The starting design is a 92-residue minibinder directed at a bacterial YjdM C-terminal domain-containing protein.

Target sequence: MPRDANGSPLDSGDSVTITKDLKVKGVSSTIKRGTMVKNIRLNGNDDEIEAKLPKLGTIVIKTCFVKKA

Starting design: SDEDFEENDEYRLLIYYRLKSSKNYKQLATYTFRAVSGGSSSSSSSSMTAAQARALGRAAVARYRAKLGPDYEVDYSLYLYDDSDTAVRVNN

Backbone model:
């Protein structure tokens, strides 16, 4: 069961906020702390989630860097 | 095509499934490999061209669909992986 940075369980469809600035390969900008990410998808790895972000495509983010909204 | 992979970058191929009635996917297999340019063939999962990786994904999906049956969805995804905090999904 994947869990957010606070230990709260995560499920597909949840919304999360990003808890630190995250670098994305191939893009000069970062995903800023506090960014709301909606409609996450679980891919079967308990340590990560996927989400589609505007202009960045589908990004994998470690669960230790998210907080359930 | 081979042109959409960066040579020598690390990639991950994930095979995953779910019951069609479920929201949540589970992993069947994960392969980590370094992208190489076309024209050279490797039988190792540590080094693949884009065409080899996509062919492996399609073959694995077909095999698992046959084993699991019609109540399941099976698919693959490719990710450009590095040591950063994220990975980026690449088109199949």
């Amino acid at each position: 069961m994947p869990r957010d940075a606070n230990g709260s369980p995560l499920d597909s469809g949840d919304s999360v906020t990003i808890t630190k600035d995250l670098k994305v390969k191939g893009v000069s900008s970062t995903i800023k702390r506090g960014t709301m990410v909606k409609n996450i998808r679980l891919n079967g790895n308990d340590d990560e989630i996927e989400a589609k972000l505007p202009k960045l495509g589908t990004i994998v983010i470690k669960t230790c860097f998210v907080k359930k909204a | 095509s081979d042109e959409d992979f960066e040579e020598n970058d690390e990639y991950r191929l994930l095979i995953y499934y779910r019951l069609k009635s479920s929201k949540n996917y589970k992993q069947l297999a994960t392969y980590t490999f370094r992208a190489v340019s076309g024209g050279s063939s490797s039988s190792s999962s540590s080094s693949m061209t884009a065409a080899q990786a996509r062919a492996l994904g399609r073959a694995a999906v077909a095999r698992y669909r046959a084993k699991l049956g019609p109540d399941y969805e099976v698919d693959y995804s490719l990710y450009l992986y590095d040591d950063s905090d994220t990975a980026v999904r690449v088109n199949n």

The binder's fourth strand pairs with the target backbone at Thr58 and Val60, while the preceding loop lies against a basic target loop bearing Lys20, Lys23 and Lys25. Binder Leu14, Tyr16, Tyr25 and Gln27 cover a second target loop, Arg41 to Asn45. All structures and effects described here come from computation, not from experiment.

## Step 1: A87F

Binder Ala87, in the fourth strand, rests on target Val60 and pairs with its backbone. Upon A87F, the complex is predicted to form about as readily. Phenylalanine keeps both contacts, and its neighbours gain backbone bonds to target Lys25 without evident benefit. The starting design remains the parent sequence, the best so far and the basis of the next step.

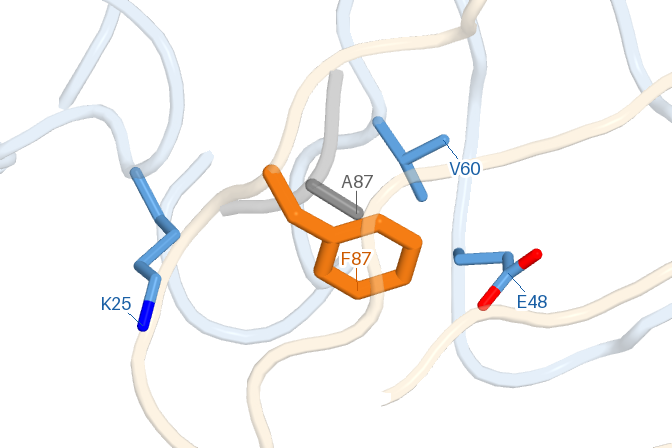
A87F beside target Lys25, Glu48 and Val60, with the old side chain gray, the new one orange and target residues blue. The close-ups each come from a single predicted structure, whose polar contacts are dashed; some don't hold up in repeat predictions, and the text doesn't count them.

## Step 2: T86D

Binder loop residue Thr86 touches target Leu22 and Ile59 and hydrogen-bonds to the Lys23 backbone. Introducing T86D greatly increases predicted affinity. The aspartate lies against target Lys23 and forms a salt bridge with Lys25, suggesting that a short acidic side chain suits this lysine-rich loop. T86D is carried forward.

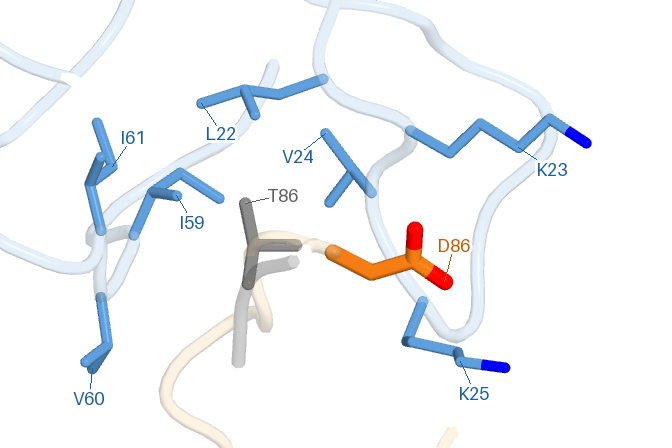
T86D with target Leu22, Lys23, Lys25 and Ile59.

## Step 3: E6Q, S77K, D85V

In the binder, Glu6 has no stable target contact, third-strand Ser77 hydrogen-bonds to target Glu50, and loop residue Asp85 pairs with target Lys20 and touches Phe65. Under these substitutions, the interface is expected to become much weaker. The binder cannot be placed reliably, so its new contacts are unknown. Losing an acid beside the basic loop may contribute, and the parent sequence stands.

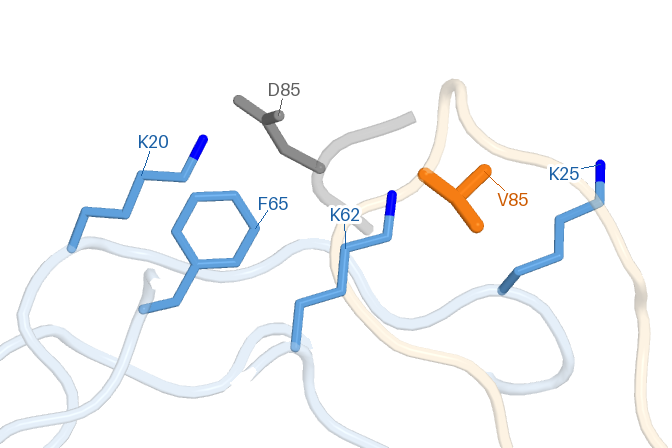
D85V with target Lys20, Lys25, Lys62 and Phe65.

## Step 4: N24Y, Y79H, D86E

Binder loop residue Asn24 hydrogen-bonds to target Asp11 and Ser12, third-strand Tyr79 meets target Glu48 and Val60, and Asp86 pairs with target Lys25. This variant shows a predicted loss in affinity and is dropped. Histidine preserves the contacts at position 79, but Tyr24 trades its hydrogen bonds for contact with target Met1, and the longer Glu86 loses the salt bridge. Either loss could be responsible.

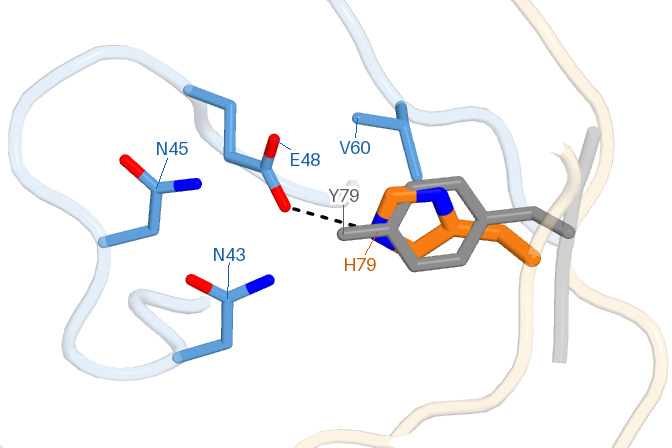
Y79H with target Asn43, Asn45, Glu48 and Val60.

## Step 5: N24D, Y25W, K26S

Binder Asn24 bonds to target Asp11 and Ser12, Tyr25 bonds to target Arg41 and the backbone of Leu42 and Gly44, and Lys26 only grazes that loop. Upon substitution of all three, the complex is predicted to form less readily. Asp24 scarcely reaches target Ser12, perhaps repelled by target Asp11, and Trp25 keeps only its packing against target Arg41. The lost hydrogen bonds probably matter, and the variant is set aside.

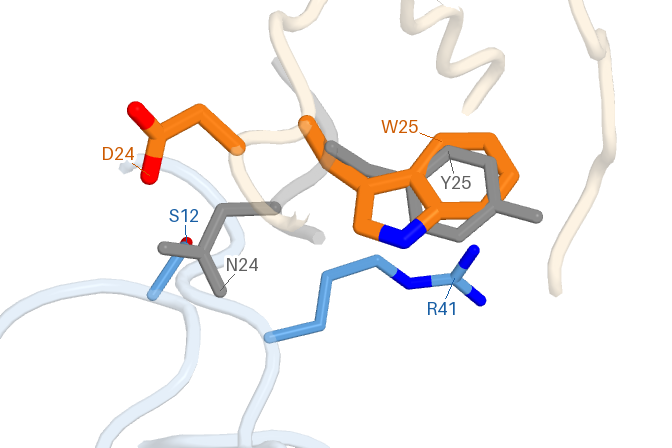
Y25W and N24D with target Ser12 and Arg41, the old binder overlaid on the new pose.

## Step 6: L80A, D82Y, R89L

In the binder, third-strand Leu80 touches target Lys25, loop residue Asp82 bonds through its backbone to target Lys62, and fourth-strand Arg89 rests on target Ile59. Introducing the three substitutions increases predicted affinity. Ala80 keeps its contact, while Tyr82 spans target Lys25, Val60 and Lys62 and hydrogen-bonds to Glu48. Leu89 settles among target Gly26, Val27 and Ile59 and pairs with the Lys25 backbone. Better coverage of nonpolar surface is a likely reason, and all three join the parent sequence.

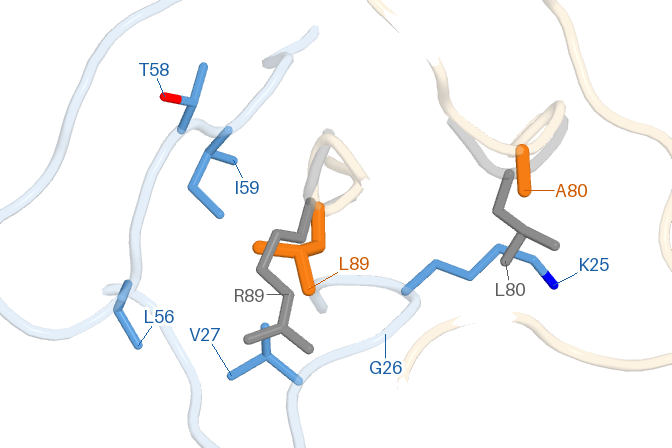
R89L and L80A with target Lys25, Gly26, Val27 and Ile59.

## Step 7: V90Y

Binder Val90, just past the fourth strand, lies on target Thr58 and pairs with its backbone. Under V90Y, the modelled interface becomes much weaker, so valine stays. Tyrosine retains those contacts, reaches target Val60 and bonds to Glu50, while binder Gln27 loses a hydrogen bond. These contacts do not explain so large a loss.

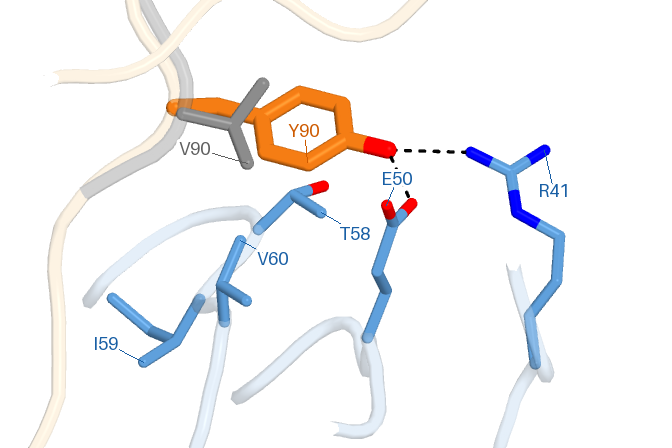
V90Y with target Glu50, Thr58 and Val60.

## Step 8: L14K, A87Q, V88L

Binder Leu14, in the first strand, touches target Asn43. Binder Ala87 now sits against target Val24 and Ile61, and Val88 against target Lys25 and Val60, both with backbone pairing. This variant shows a large predicted loss in affinity and is discarded. No dependable arrangement of the complex emerges. Crowding of the paired strand, or a lysine near target Arg41, might be responsible, but the effects cannot be separated.

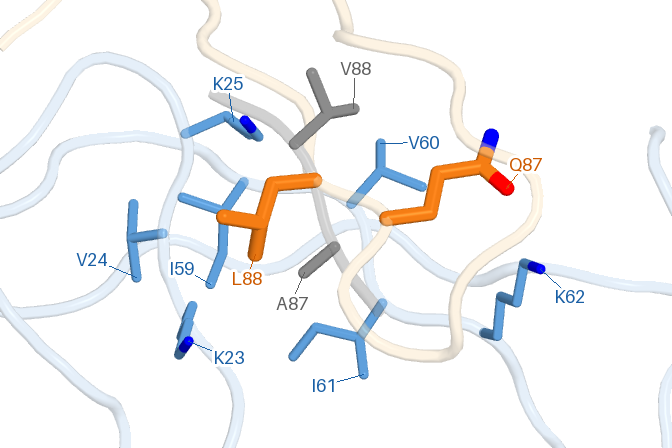
A87Q and V88L with target Val24, Lys25, Val60 and Ile61.

## Step 9: D75S, D86P, V90E

Binder Asp75, in the third strand, forms a salt bridge with target Arg41, and Val90 pairs with target Thr58. Binder Asp86 now bridges to target Lys20 and makes backbone bonds with Lys23 and Lys62. Upon these substitutions, the complex is predicted to form far less readily. Ser75 and Glu90 make no lasting contact, and Pro86, lacking both charge and an amide hydrogen, pairs with the target Lys25 backbone instead. Several anchors appear to be lost together, and the parent sequence is retained.

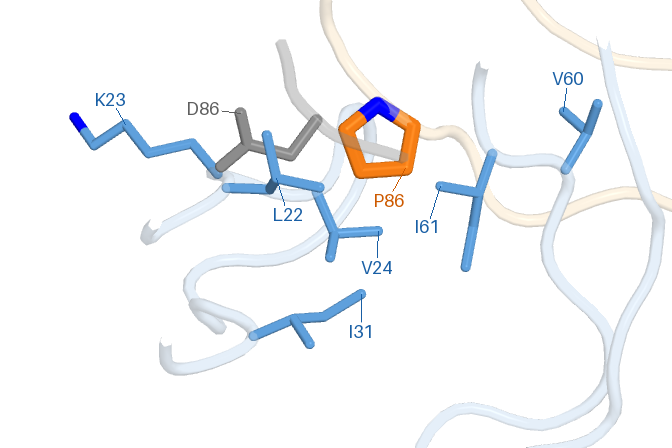
D86P with target Leu22, Lys23, Val24 and Ile61, the old binder overlaid on the new pose.

## Step 10: D86I

Besides its salt bridge and backbone bonds, binder Asp86 touches target Leu22, Lys23 and Phe65. Introducing D86I sharply decreases computed affinity. Isoleucine merely leans on target Lys23 and Lys25, with none of the polar bonds. This single substitution supports a preference for a small acid here, and aspartate stays.

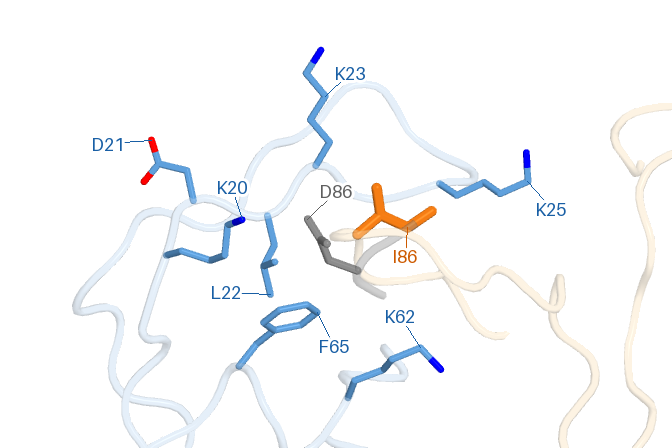
D86I with target Lys20, Lys23, Lys25 and Phe65.

## Step 11: Q27E, V88R, L89R

Binder Gln27, in the second strand, hydrogen-bonds to target Asn43 and Asn45. Binder Val88 covers target Lys25 and Val60, and Leu89 covers target Gly26, Val27 and Ile59. Under these substitutions, the interface is expected to weaken greatly. Glu27 hardly makes contact, Arg88 sits near the like charge of target Lys62, and Arg89 leaves the target's Lys25 to Val27 segment. Added positive charge probably suits this basic region poorly, and none of the three is kept.

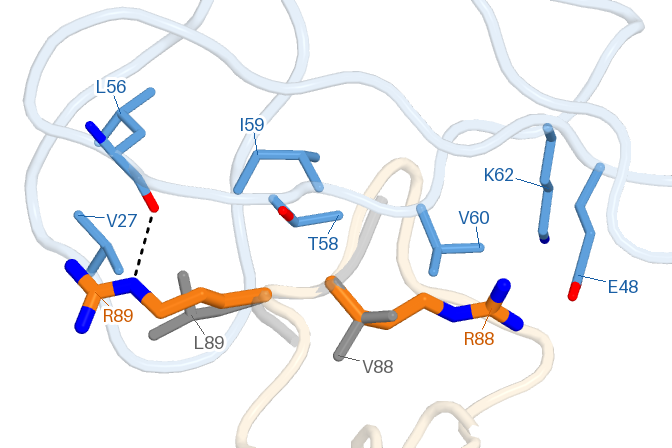
L89R and V88R with target Val27, Ile59, Val60 and Lys62.

## Step 12: L14M, A80M, D85Q

Binder Leu14 touches target Asn43, Ala80 touches target Lys25, and Asp85 now forms a salt bridge with target Lys23. This variant shows a large computed loss in affinity and is dropped. Met80 keeps its contact, but Met14 disengages, Gln85 lacks the salt bridge, and binder Gln27 loses its hydrogen bonds. A looser hold on both target loops may account for the result.

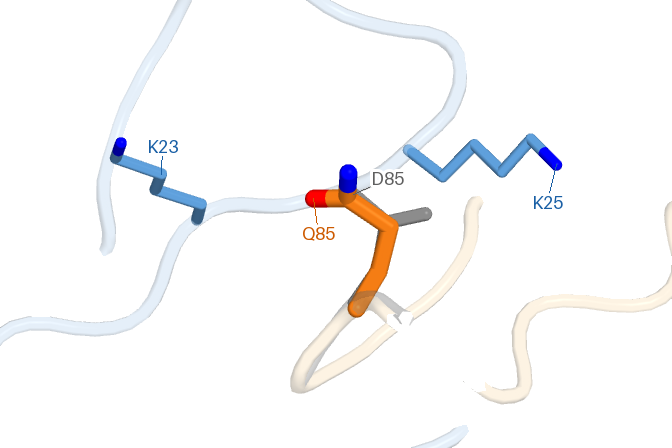
D85Q with target Lys23 and Lys25.

## Step 13: Y79W

Binder Tyr79 hydrogen-bonds to target Asn43 and Glu48 and rests on Val60. Upon Y79W, the complex is predicted to form less readily, so tyrosine stays. Tryptophan keeps only the contact with target Val60, suggesting that a larger ring cannot replace a well-placed polar group.

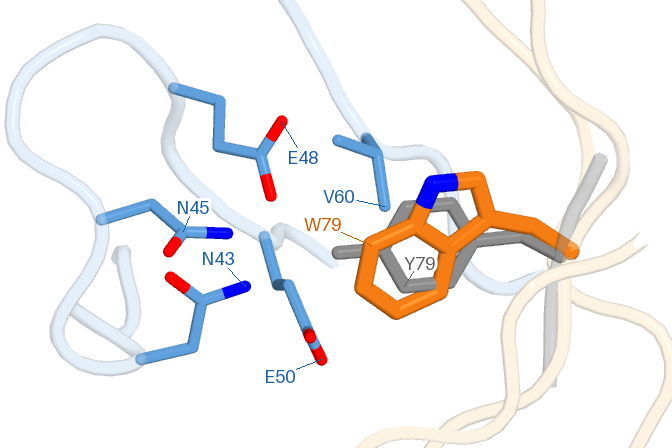
Y79W with target Asn43, Glu48 and Val60.

## Step 14: D9L, Y82L, V88L

Binder Asp9, in the first strand, forms a salt bridge with target Lys25. Binder Tyr82 and Val88 both cover target Lys25 and Val60, and the tyrosine bonds to Glu48. Introducing leucine at all three greatly decreases predicted affinity. Leu88 keeps the valine's contacts, whereas Leu9 and Leu82 only brush the target, making them the likelier causes. The parent sequence is unchanged.

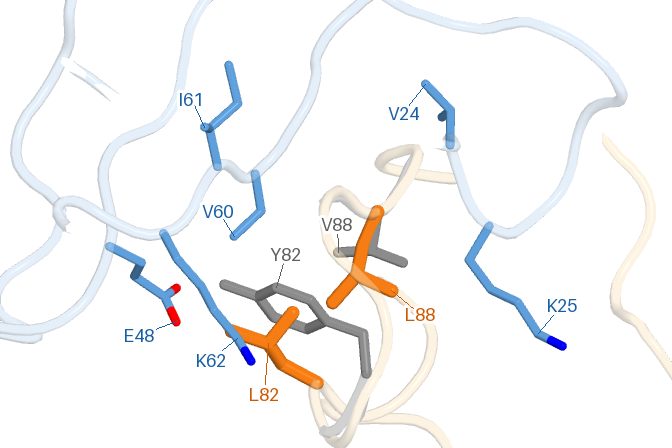
V88L and Y82L with target Lys25, Glu48, Val60 and Lys62.

## Step 15: Y82D

Binder Tyr82, which contacts target Lys25, Glu48, Val60 and Lys62, reverts to the starting residue. Under Y82D, the modelled interface becomes weaker. Aspartate offers only a backbone bond to target Lys62. This isolates a contribution from the tyrosine, probably through its ring and hydroxyl, and it is retained.

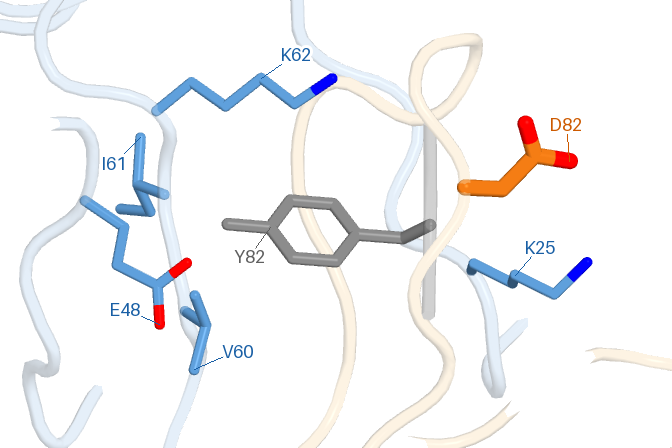
Y82D with target Lys25, Glu48, Val60 and Lys62.

## Step 16: D2N, Y16D, S22D

Binder loop residues Asp2 and Ser22 have no persistent target contact, while first-strand Tyr16 hydrogen-bonds to target Arg41 and Glu50 and touches Asn43. This variant shows a predicted gain in affinity. Asp16 forms a salt bridge with target Arg41, binder Asn24 and Tyr25 add contacts along the same target loop, and Asn2 and Asp22 remain unengaged. The charge pair is a plausible cause, though it is not tested alone. All three are carried forward.

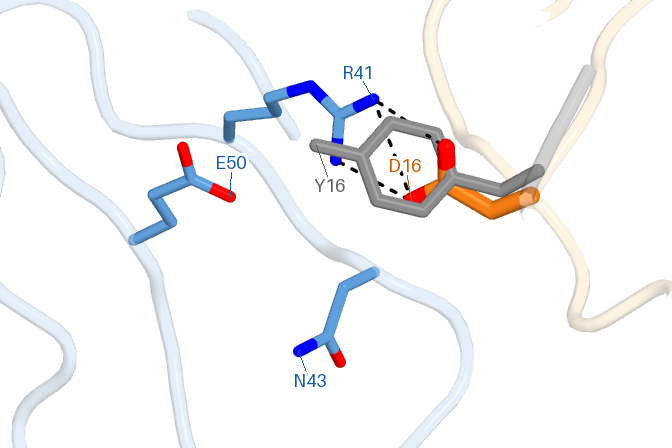
Y16D with target Arg41, Asn43 and Glu50.

## The resulting design

The best design overall comes from step 16 and carries D2N, Y16D, S22D, L80A, D82Y, T86D and R89L. It is predicted to bind far better than the starting design, with a confidently modelled interface.

Final sequence: SNEDFEENDEYRLLIDYRLKSDKNYKQLATYTFRAVSGGSSSSSSSSMTAAQARALGRAAVARYRAKLGPDYEVDYSLYAYYDSDDAVLVNN

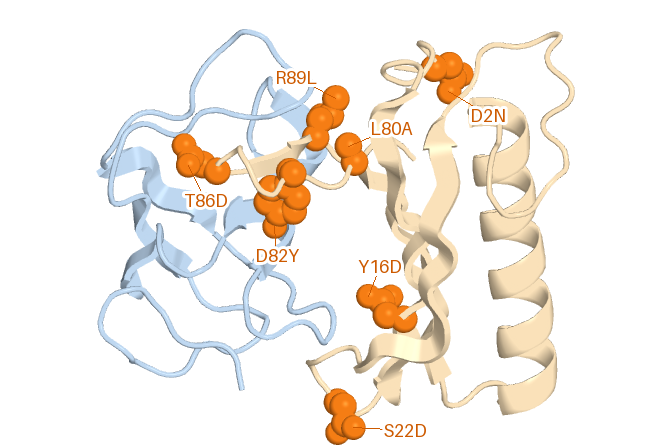
The final complex, with the target pale blue, the binder pale orange and side chains that differ from the start as orange spheres.

The predictions favor a binder whose residues 86 to 90 make backbone bonds with two target segments, Lys23 to Lys25 and Thr58 to Lys62. The clearest preferences are aspartate at binder position 86, facing the lysines, and tyrosines at 79 and 82, which cover target Val60 and bond to Glu48. Modest nonpolar side chains suit the rest of this stretch, as in binder Ala87, Val88, Leu89 and Val90.

With less certainty, since they change only in groups, the predictions also favor acids at binder positions 9 and 85 near the basic loop and at 16 and 75 near target Arg41. The same holds for binder Leu14 against target Asn43, and for the hydrogen bonds of binder Asn24, Tyr25 and Gln27. The predictions disfavor a hydrophobic residue at binder position 86, tryptophan at 79, tyrosine at 90 and, probably, positive charge in the fourth strand.